# A Nanobody on a Small Bacterial Domain: Worked Problems

The target is a DUF4258 domain-containing protein from bacteria; the sequence shown may be one domain of it. The binder is a nanobody, whose loops CDR1, CDR2 and CDR3 do most of the touching. Numbering is sequential along each chain.

Target sequence: MINKYRQHAIKRMFERGITEFDIDLALSNGRVIEDYPNDYPLPSCLWLGYIGSRPIHIVFSDNHSFGERIIITVYEPNPTQWSEGFTTRVTS

Starting binder sequence: QVQLVESGGGLVQAGGSLRLSCAASGFTFDDYIMGWYRQAPGKEREFVAAIETVDGETYYADSVKGRFTISRDNAKNTVYLQMNSLKPEDTAVYYCAVSTYEGGITSFKYAYWGQGTQVTVSS

Folding the sequences together gives this model.
């Protein structure tokens, strides 16, 4: 599986000092917390992973036909918007 | 407060054309996706088209490819949907949306939505 990055994801990674190695690390120590089956052209999901103690959310799609993972966006979840260890959106 | 102002809906005969507009304001997102979903009576809301502001990449549902074109005015937070070769099955309320990539690219699960504009295509 080879990571491919949408332009928006590259920009967010640059702004936050997140490297491609950091993405691989976060993807190796986390789990899917939401699914987006209706995303087009391919289904996507929200992943919670970690760079050290730093929580990272990654939205990606897997293109199994080409062995590619498309990284759509990356961000550090804000505790005012996320609860339960950054797995659950805060509703008000 | 995010605001979406839609315009351009109306009644048109099959084979005709219509251009929808949506102006977005009230936010400070630097990268976002704007697009359109539509909902016909008794049906689920379905994806039509979207454009990413960061690089202008576009997405179209198969049912509209070759007939509809989404575009963006780079000087404004405004998107356009040019709808050509309209068919009765294009009849729906068209909703403009803005998303920050939460929920993916085109699912718009967590998007901000407009009030919708009616498009009616008569045969």
């Amino acid at each position: 599986m080879i990571n491919k990055y949408r332009q928006h994801a590259i920009k967010r990674m640059f702004e936050r000092g997140i490297t491609e190695f950091d993405i691989d690390l976060a993807l190796s120590n986390g789990r899917v917390i939401e699914d987006y089956p209706n995303d087009y052209p391919l289904p996507s999901c929200l992943w919670l992973g970690y760079i050290g103690s730093r929580p990272i959310h990654i939205v990606f799609s897997d293109n199994h036909s080409f062995g590619e993972r498309i990284i759509i966006t990356v961000y550090e979840p804000n505790p005012t918007q996320w609860s339960e260890g950054f797995t659950t959106r805060v509703t008000s | 407060q995010v605001q979406l102002v839609e315009s351009g809906g109306g009644l048109v005969q099959a084979g005709g054309s219509l251009r929808l507009s949506c102006a977005a304001s009230g936010f400070t997102f630097d990268d976002y996706i704007m697009g359109w979903y539509r909902q016909a009576p008794g049906k689920e809301r379905e994806f039509v088209a979207a454009i990413e502001t960061v690089d202008g990449e576009t997405y179209y549902a198969d049912s509209v490819k070759g007939r509809f074109t989404i575009s963006r005015d780079n000087a404004k937070n405004t998107v356009y949907l040019q709808m050509n070769s309209l068919k009765p099955e294009d009849t729906a309320v068209y909703y403009c949306a803005v998303s920050t990539y939460e929920g993916g690219i085109t699912s718009f699960k967590y998007a901000y939505w407009g009030q919708g504009t009616q498009v009616t295509v008569s045969s």

The target's site combines positive charge (Arg6, Lys11, Arg89) with aromatic residues (Tyr36, Tyr40, Tyr75). Asp39 and Tyr40 sit in a loop, and Ile72 and Thr73 lie on a strand. Structures and binding effects alike are a prediction model's reasonable guesses, not measurements.

Each trial changes the best design so far, which at first is the starting binder.

## 1. G104R with Y110R

Problem: May I ask you to tell me whether the G104R, Y110R variant is predicted to bind the target less or more avidly than the best design so far?

Solution: Far less avidly, by prediction, so the best design so far stays. Both positions are in CDR3. Gly104 only grazes the target, while Tyr110 hydrogen-bonds to target Glu34 and Arg89 and lies against Tyr36 and Arg89. Neither new arginine is placed reliably. Extra positive charge near target Arg89 may be unwelcome, but the mutations can't be separated.

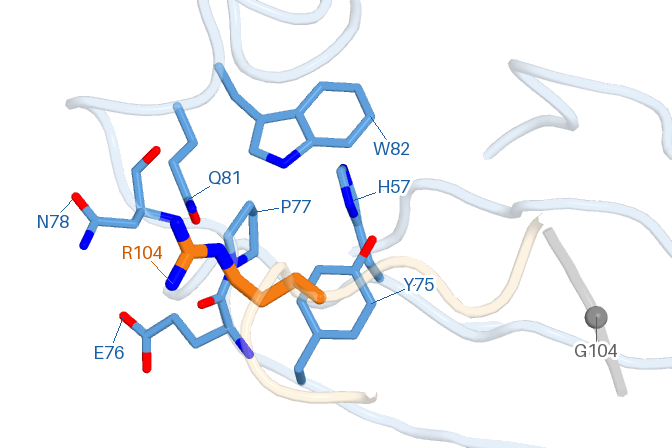
Close-up of G104R, laid onto the earlier design's pose, with the old side chain gray, the new one orange and target residues, including Tyr75, Gln81 and Trp82, blue. Only one of the repeated predictions is pictured each time, with dashes for its possible hydrogen bonds; the text counts only contacts that most of the models share.

## 2. G103L

Problem: Following G103L, how does the binder compare with the best design so far in its predicted binding to the target?

Solution: It is predicted to bind worse, and the mutation is dropped. Gly103, in CDR3, lightly touches target Tyr36, Asp39 and Ser44. Leu103 instead brushes Gln81 and Arg89. Elsewhere, binder Glu102 loses its salt bridge with Arg89, and Tyr110 its hydrogen bond to Glu34. Leucine's added bulk may disturb the loop.

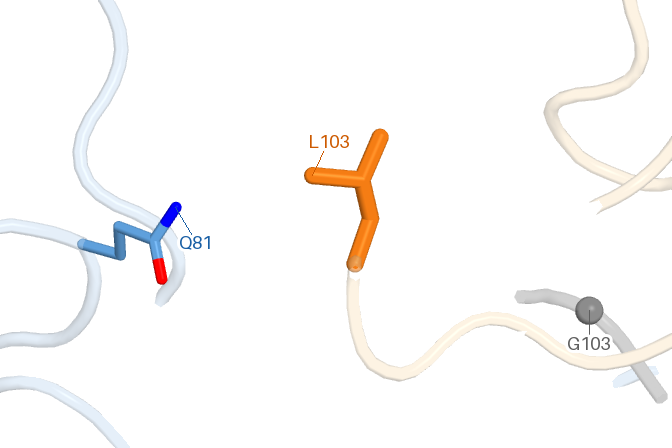
Close-up of G103L, with the old binder laid onto the new pose and target Gln81 drawn.

## 3. E52F

Problem: Can you tell me whether E52F improves or worsens predicted binding to the target?

Solution: The prediction is that it worsens it, so Glu52 stays. This CDR2 residue forms a salt bridge with target Arg6; Phe52 only rests against that arginine. Binder Glu57 picks up a salt bridge with Arg6, yet Asp31 loses its salt bridge with Lys11, and Asp62 its hydrogen bond to Tyr40. A bulky, uncharged ring may simply suit this spot poorly.

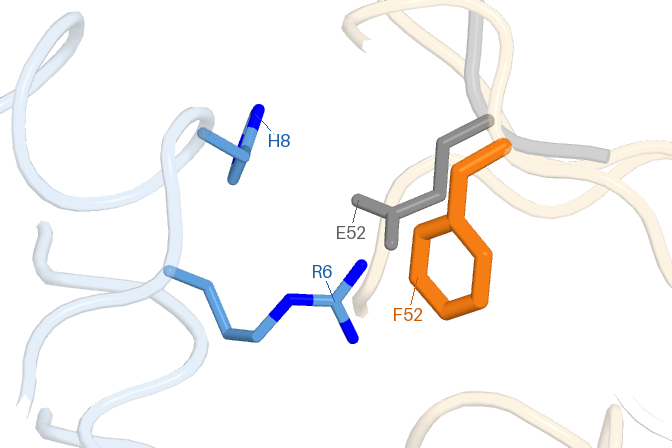
Close-up of E52F beside target Arg6 and His8.

## 4. Y110N

Problem: May I ask you to tell me whether the Y110N variant is predicted to bind the target less or more avidly than the best design so far?

Solution: Less avidly, by prediction; Tyr110 is kept. The tyrosine's hydrogen bonds to target Glu34 and Arg89 disappear, as does its contact with Tyr36. The smaller Asn110 still leans on Arg89. Those losses accompany the poorer result, but don't prove its cause.

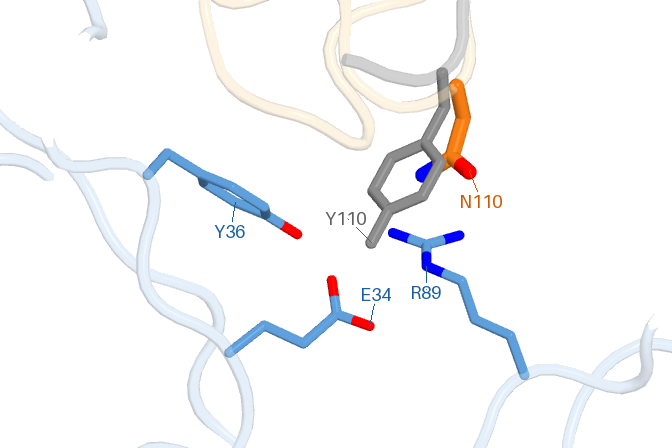
Close-up of Y110N, with target Glu34, Tyr36 and Arg89.

## 5. D55N with S107Y

Problem: Following D55N and S107Y together, how does the binder compare with the best design so far in its predicted binding to the target?

Solution: It is predicted to bind worse, and neither mutation is carried forward. In CDR2, Asp55 lies against target Gln7, whereas Asn55 makes only slight contact. In CDR3, Tyr107 keeps the backbone hydrogen bond to Asp39 and adds contact with Tyr36. Away from the mutations, Asp31 loses its salt bridge with Lys11. The pair leaves the blame undivided.

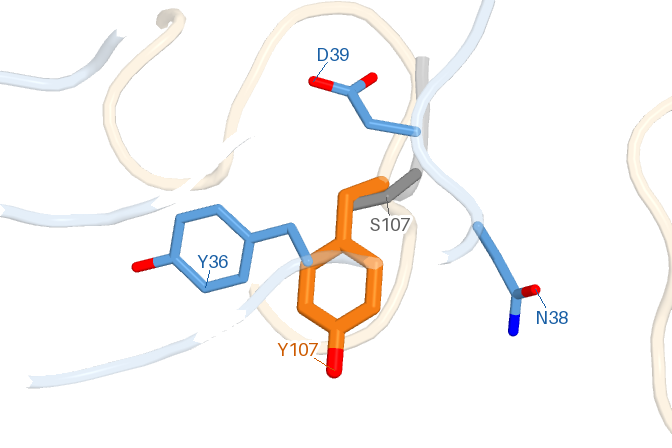
Close-up of S107Y near target Tyr36, Asn38 and Asp39.

## 6. S99G with A111G

Problem: Can you tell me whether S99G and A111G together improve or worsen predicted binding to the target?

Solution: They are predicted to improve it, and both are carried forward in a new best design. Neither CDR3 position touches the target steadily before or after. The backbone of binder Glu102 gains a hydrogen bond to Tyr36, while Asp31 loses its salt bridge with Lys11 and Thr106 its contact with Tyr40. These mixed changes don't explain the gain, nor show which glycine matters.

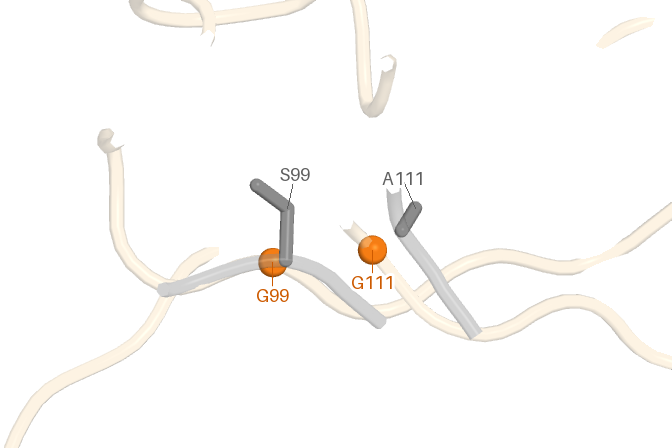
Close-up of S99G and A111G, with no target residue close enough to be drawn.

## 7. E52N

Problem: May I ask you to tell me whether the E52N variant is predicted to bind the target less or more avidly than the best design so far?

Solution: About equally avidly, by prediction, so Glu52 remains. Asn52 has no steady target contact, and the salt bridge with Arg6 is gone. Meanwhile, binder Lys109 gains a salt bridge with target Glu34, and Thr106 touches Tyr40. The Arg6 salt bridge therefore looks dispensable here, perhaps because gains elsewhere offset it.

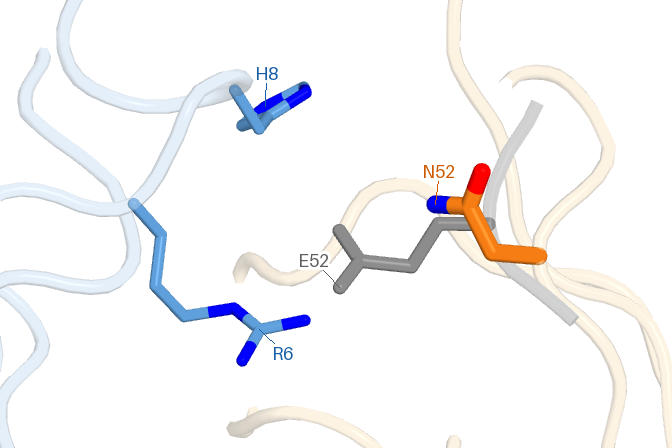
Close-up of E52N beside target Arg6 and His8.

## 8. I105R

Problem: Following I105R, how does the binder compare with the best design so far in its predicted binding to the target?

Solution: It is predicted to bind comparably, and Ile105 stays. In CDR3, Ile105 lies against target Ile72, while its backbone hydrogen-bonds to Asp39. Arg105 keeps that backbone bond but moves to Pro41 and brings its positive charge close to Arg6. The retained bond may help the site tolerate this otherwise awkward swap.

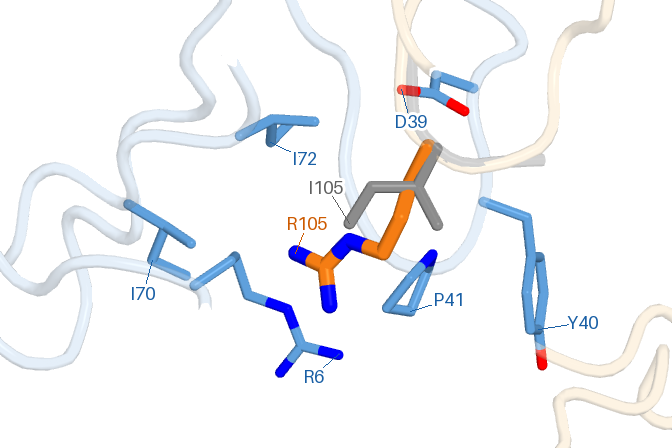
Close-up of I105R among target Arg6, Asp39, Pro41 and Ile72.

## 9. E52W

Problem: Can you tell me whether E52W improves or worsens predicted binding to the target?

Solution: The prediction is that it worsens it greatly, and Glu52 is retained. Trp52 rests against target Arg6 in place of the salt bridge. Binder Asp30 loses its salt bridge with Arg12, and Tyr101 its contact with Ile72. Since asparagine was tolerated here, aromatic bulk seems a likelier problem than the missing charge alone.

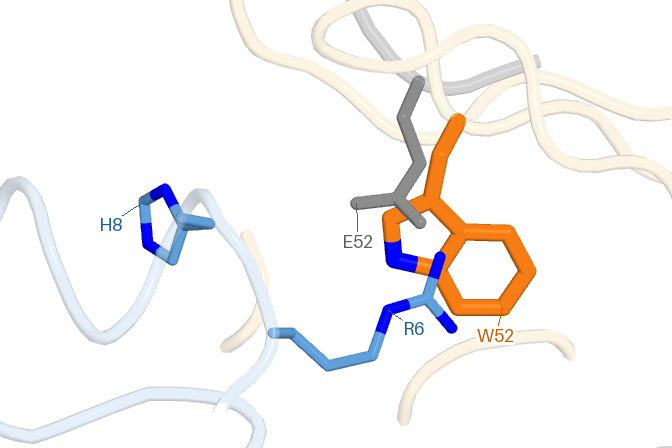
Close-up of E52W beside target Arg6 and His8.

## 10. V54Y

Problem: May I ask you to tell me whether the V54Y variant is predicted to bind the target less or more avidly than the best design so far?

Solution: About equally avidly, by prediction; Val54 stays. This CDR2 valine has no steady contact in the current design. Tyr54 reaches target Gln7, and binder Glu57 settles against Arg6. The added contacts bring no predicted advantage, and they don't say why.

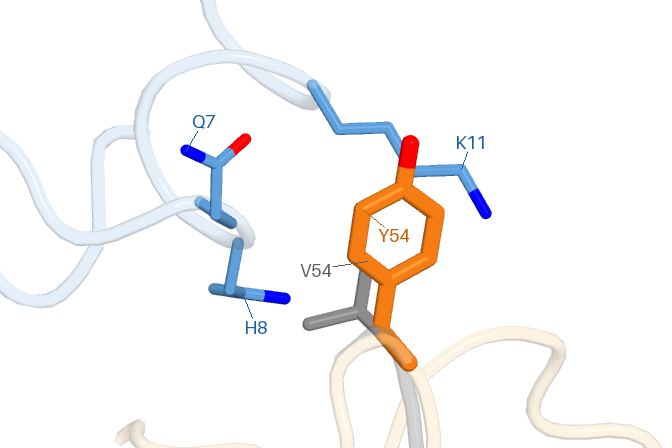
Close-up of V54Y near target Gln7, His8 and Lys11.

## 11. I105N with Y110F

Problem: Following I105N and Y110F together, how does the binder compare with the best design so far in its predicted binding to the target?

Solution: It is predicted to bind far worse, and both are discarded. Asn105 still touches target Ile72, keeps its backbone bond to Asp39, and gains hydrogen bonds to Arg6 and the backbone of Tyr40. Phe110 lacks tyrosine's hydroxyl and loses the hydrogen bonds to Glu34 and Arg89, keeping contact only with Arg89. The fault can't be assigned to either mutation.

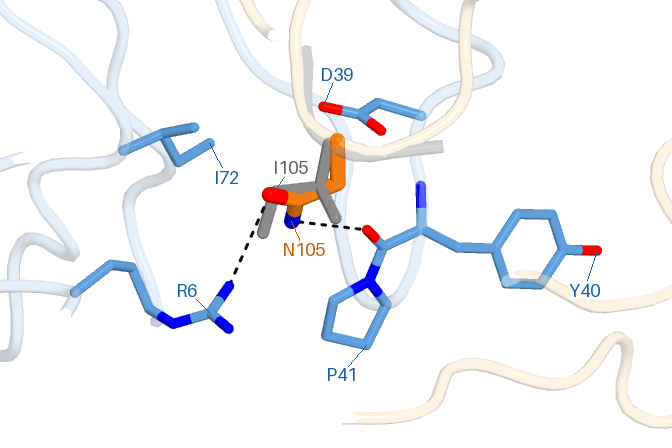
Close-up of I105N among target Arg6, Asp39, Tyr40 and Ile72.

## 12. Y59K with G104Y

Problem: Can you tell me whether Y59K and G104Y together improve or worsen predicted binding to the target?

Solution: They are predicted to worsen it greatly, so neither is kept. Tyr59, in CDR2, lies against target Pro41; Gly104 touches its surroundings only lightly. The model places neither replacement reliably. Bulk at Gly104 is a plausible culprit, but the lysine could equally contribute.

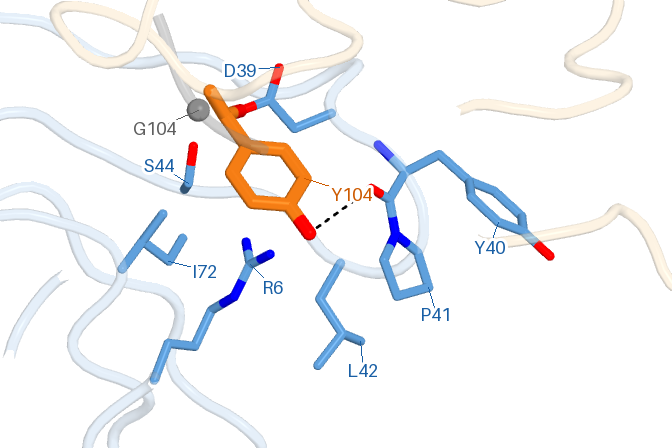
Close-up of G104Y among target Asp39, Tyr40, Ser44 and Ile72.

## 13. Y101N

Problem: May I ask you to tell me whether the Y101N variant is predicted to bind the target less or more avidly than the best design so far?

Solution: Far less avidly, by prediction, and Tyr101 stays. This CDR3 tyrosine lies against target His8, Ile72 and Thr73; Asn101 reaches only Thr73. Binder Asp30 also loses its salt bridges with Lys11 and Arg12. The smaller, more polar side chain probably covers this surface poorly.

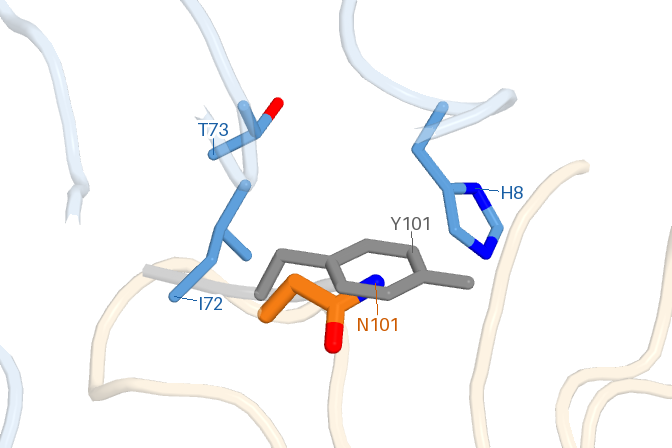
Close-up of Y101N with target His8, Ile72 and Thr73.

## 14. D30E

Problem: Following D30E, how does the binder compare with the best design so far in its predicted binding to the target?

Solution: It is predicted to bind better, and D30E joins the two glycines in a new best design. In CDR1, Asp30 pairs with target Lys11 and Arg12, with Glu15's like charge nearby. Glu30 keeps only the Lys11 salt bridge, but binder Asp31 regains its own with Lys11. The longer side chain preserves the negative charge, which may suit this basic patch.

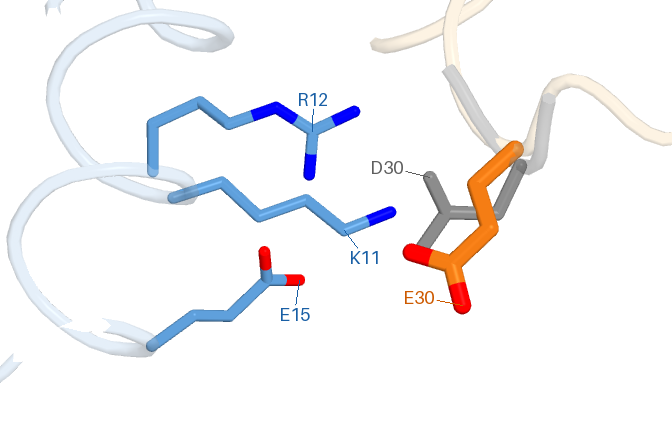
Close-up of D30E near target Lys11, Arg12 and Glu15.

## 15. Y110T

Problem: Can you tell me whether Y110T improves or worsens predicted binding to the target?

Solution: The prediction is that it worsens it greatly; Tyr110 stays. Thr110 merely grazes target Arg89, losing the tyrosine's hydrogen bonds and its contact with Tyr36. Binder Glu102 exchanges its salt bridge with Arg89 for a backbone hydrogen bond and touches Tyr75, while Lys109 pairs with Glu34. These gains evidently don't rescue the prediction.

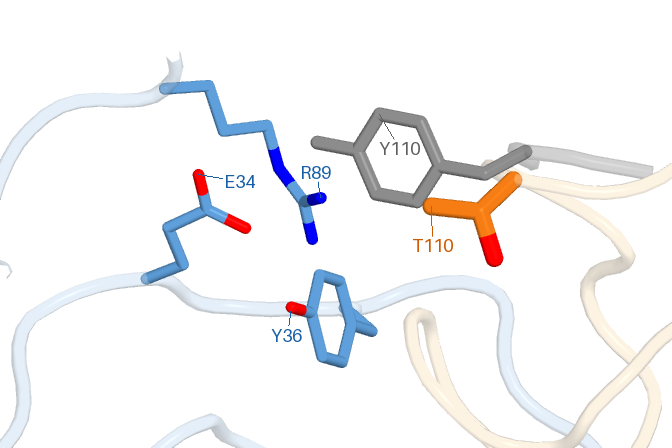
Close-up of Y110T with target Glu34, Tyr36 and Arg89.

## 16. Y110G

Problem: May I ask you to tell me whether the Y110G variant is predicted to bind the target less or more avidly than the best design so far?

Solution: More avidly, by prediction, so Y110G is carried forward. Gly110 also just grazes target Arg89. Binder Glu102 touches Tyr75 and gains a backbone hydrogen bond to Arg89, much as with threonine, and Tyr59 meets Tyr40. Asp31 loses its salt bridge with Lys11. The contacts don't explain why glycine succeeds where threonine fails; glycine's flexibility may help the loop settle.

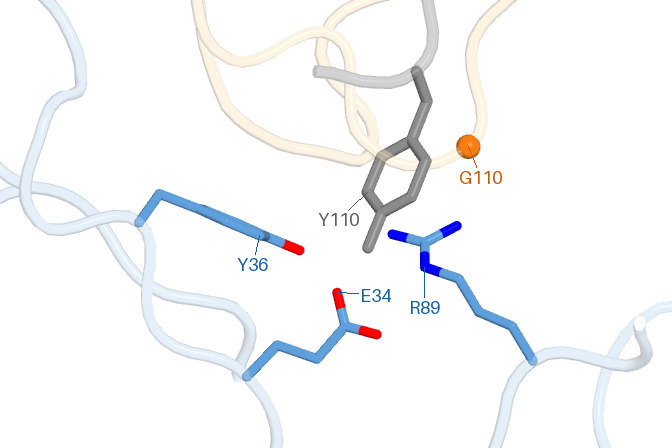
Close-up of Y110G with target Glu34, Tyr36 and Arg89.

## The final design

The overall best carries D30E, S99G, Y110G and A111G, and is predicted to bind far better than the starting binder.

Final binder sequence: QVQLVESGGGLVQAGGSLRLSCAASGFTFEDYIMGWYRQAPGKEREFVAAIETVDGETYYADSVKGRFTISRDNAKNTVYLQMNSLKPEDTAVYYCAVGTYEGGITSFKGGYWGQGTQVTVSS

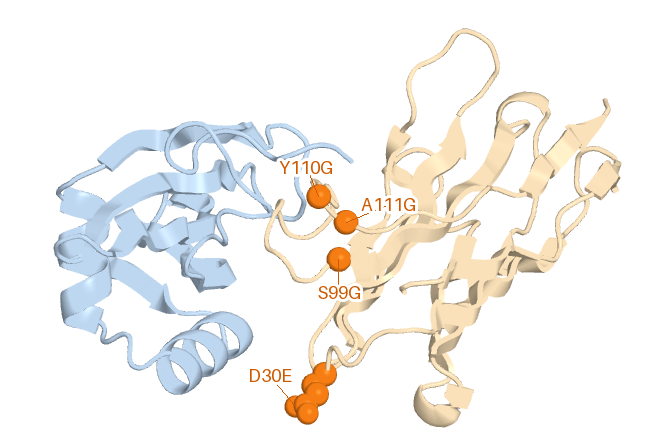
The whole final complex, with the target pale blue, the binder pale orange and the side chains that differ from the start shown as orange spheres.

## What this target wants from a binder

The predictions favor negative charge in CDR1 facing target Lys11, with glutamate better than aspartate at position 30. They favor an aromatic side chain at 101, against His8, Ile72 and Thr73, though only asparagine was tried instead.

In the middle of CDR3, Ile105, Thr106 and Ser107 hold target Asp39 through backbone hydrogen bonds, and Thr106 also covers Tyr40. Position 105 tolerates arginine; its asparagine variant failed only alongside Y110F.

Position 52 needs no charge, since asparagine matches glutamate, but large aromatic rings are best avoided. Position 54 accepts valine or tyrosine.

Glycine deserves respect in this CDR3. Leucine at 103 is unfavorable, and bulk at 104 is suspect, though tested only in pairs. Glycines at 99 and 111 help as a pair. At 110, glycine beats tyrosine, while asparagine and threonine do worse than tyrosine: a lost contact there is not, by itself, a predicted loss of binding.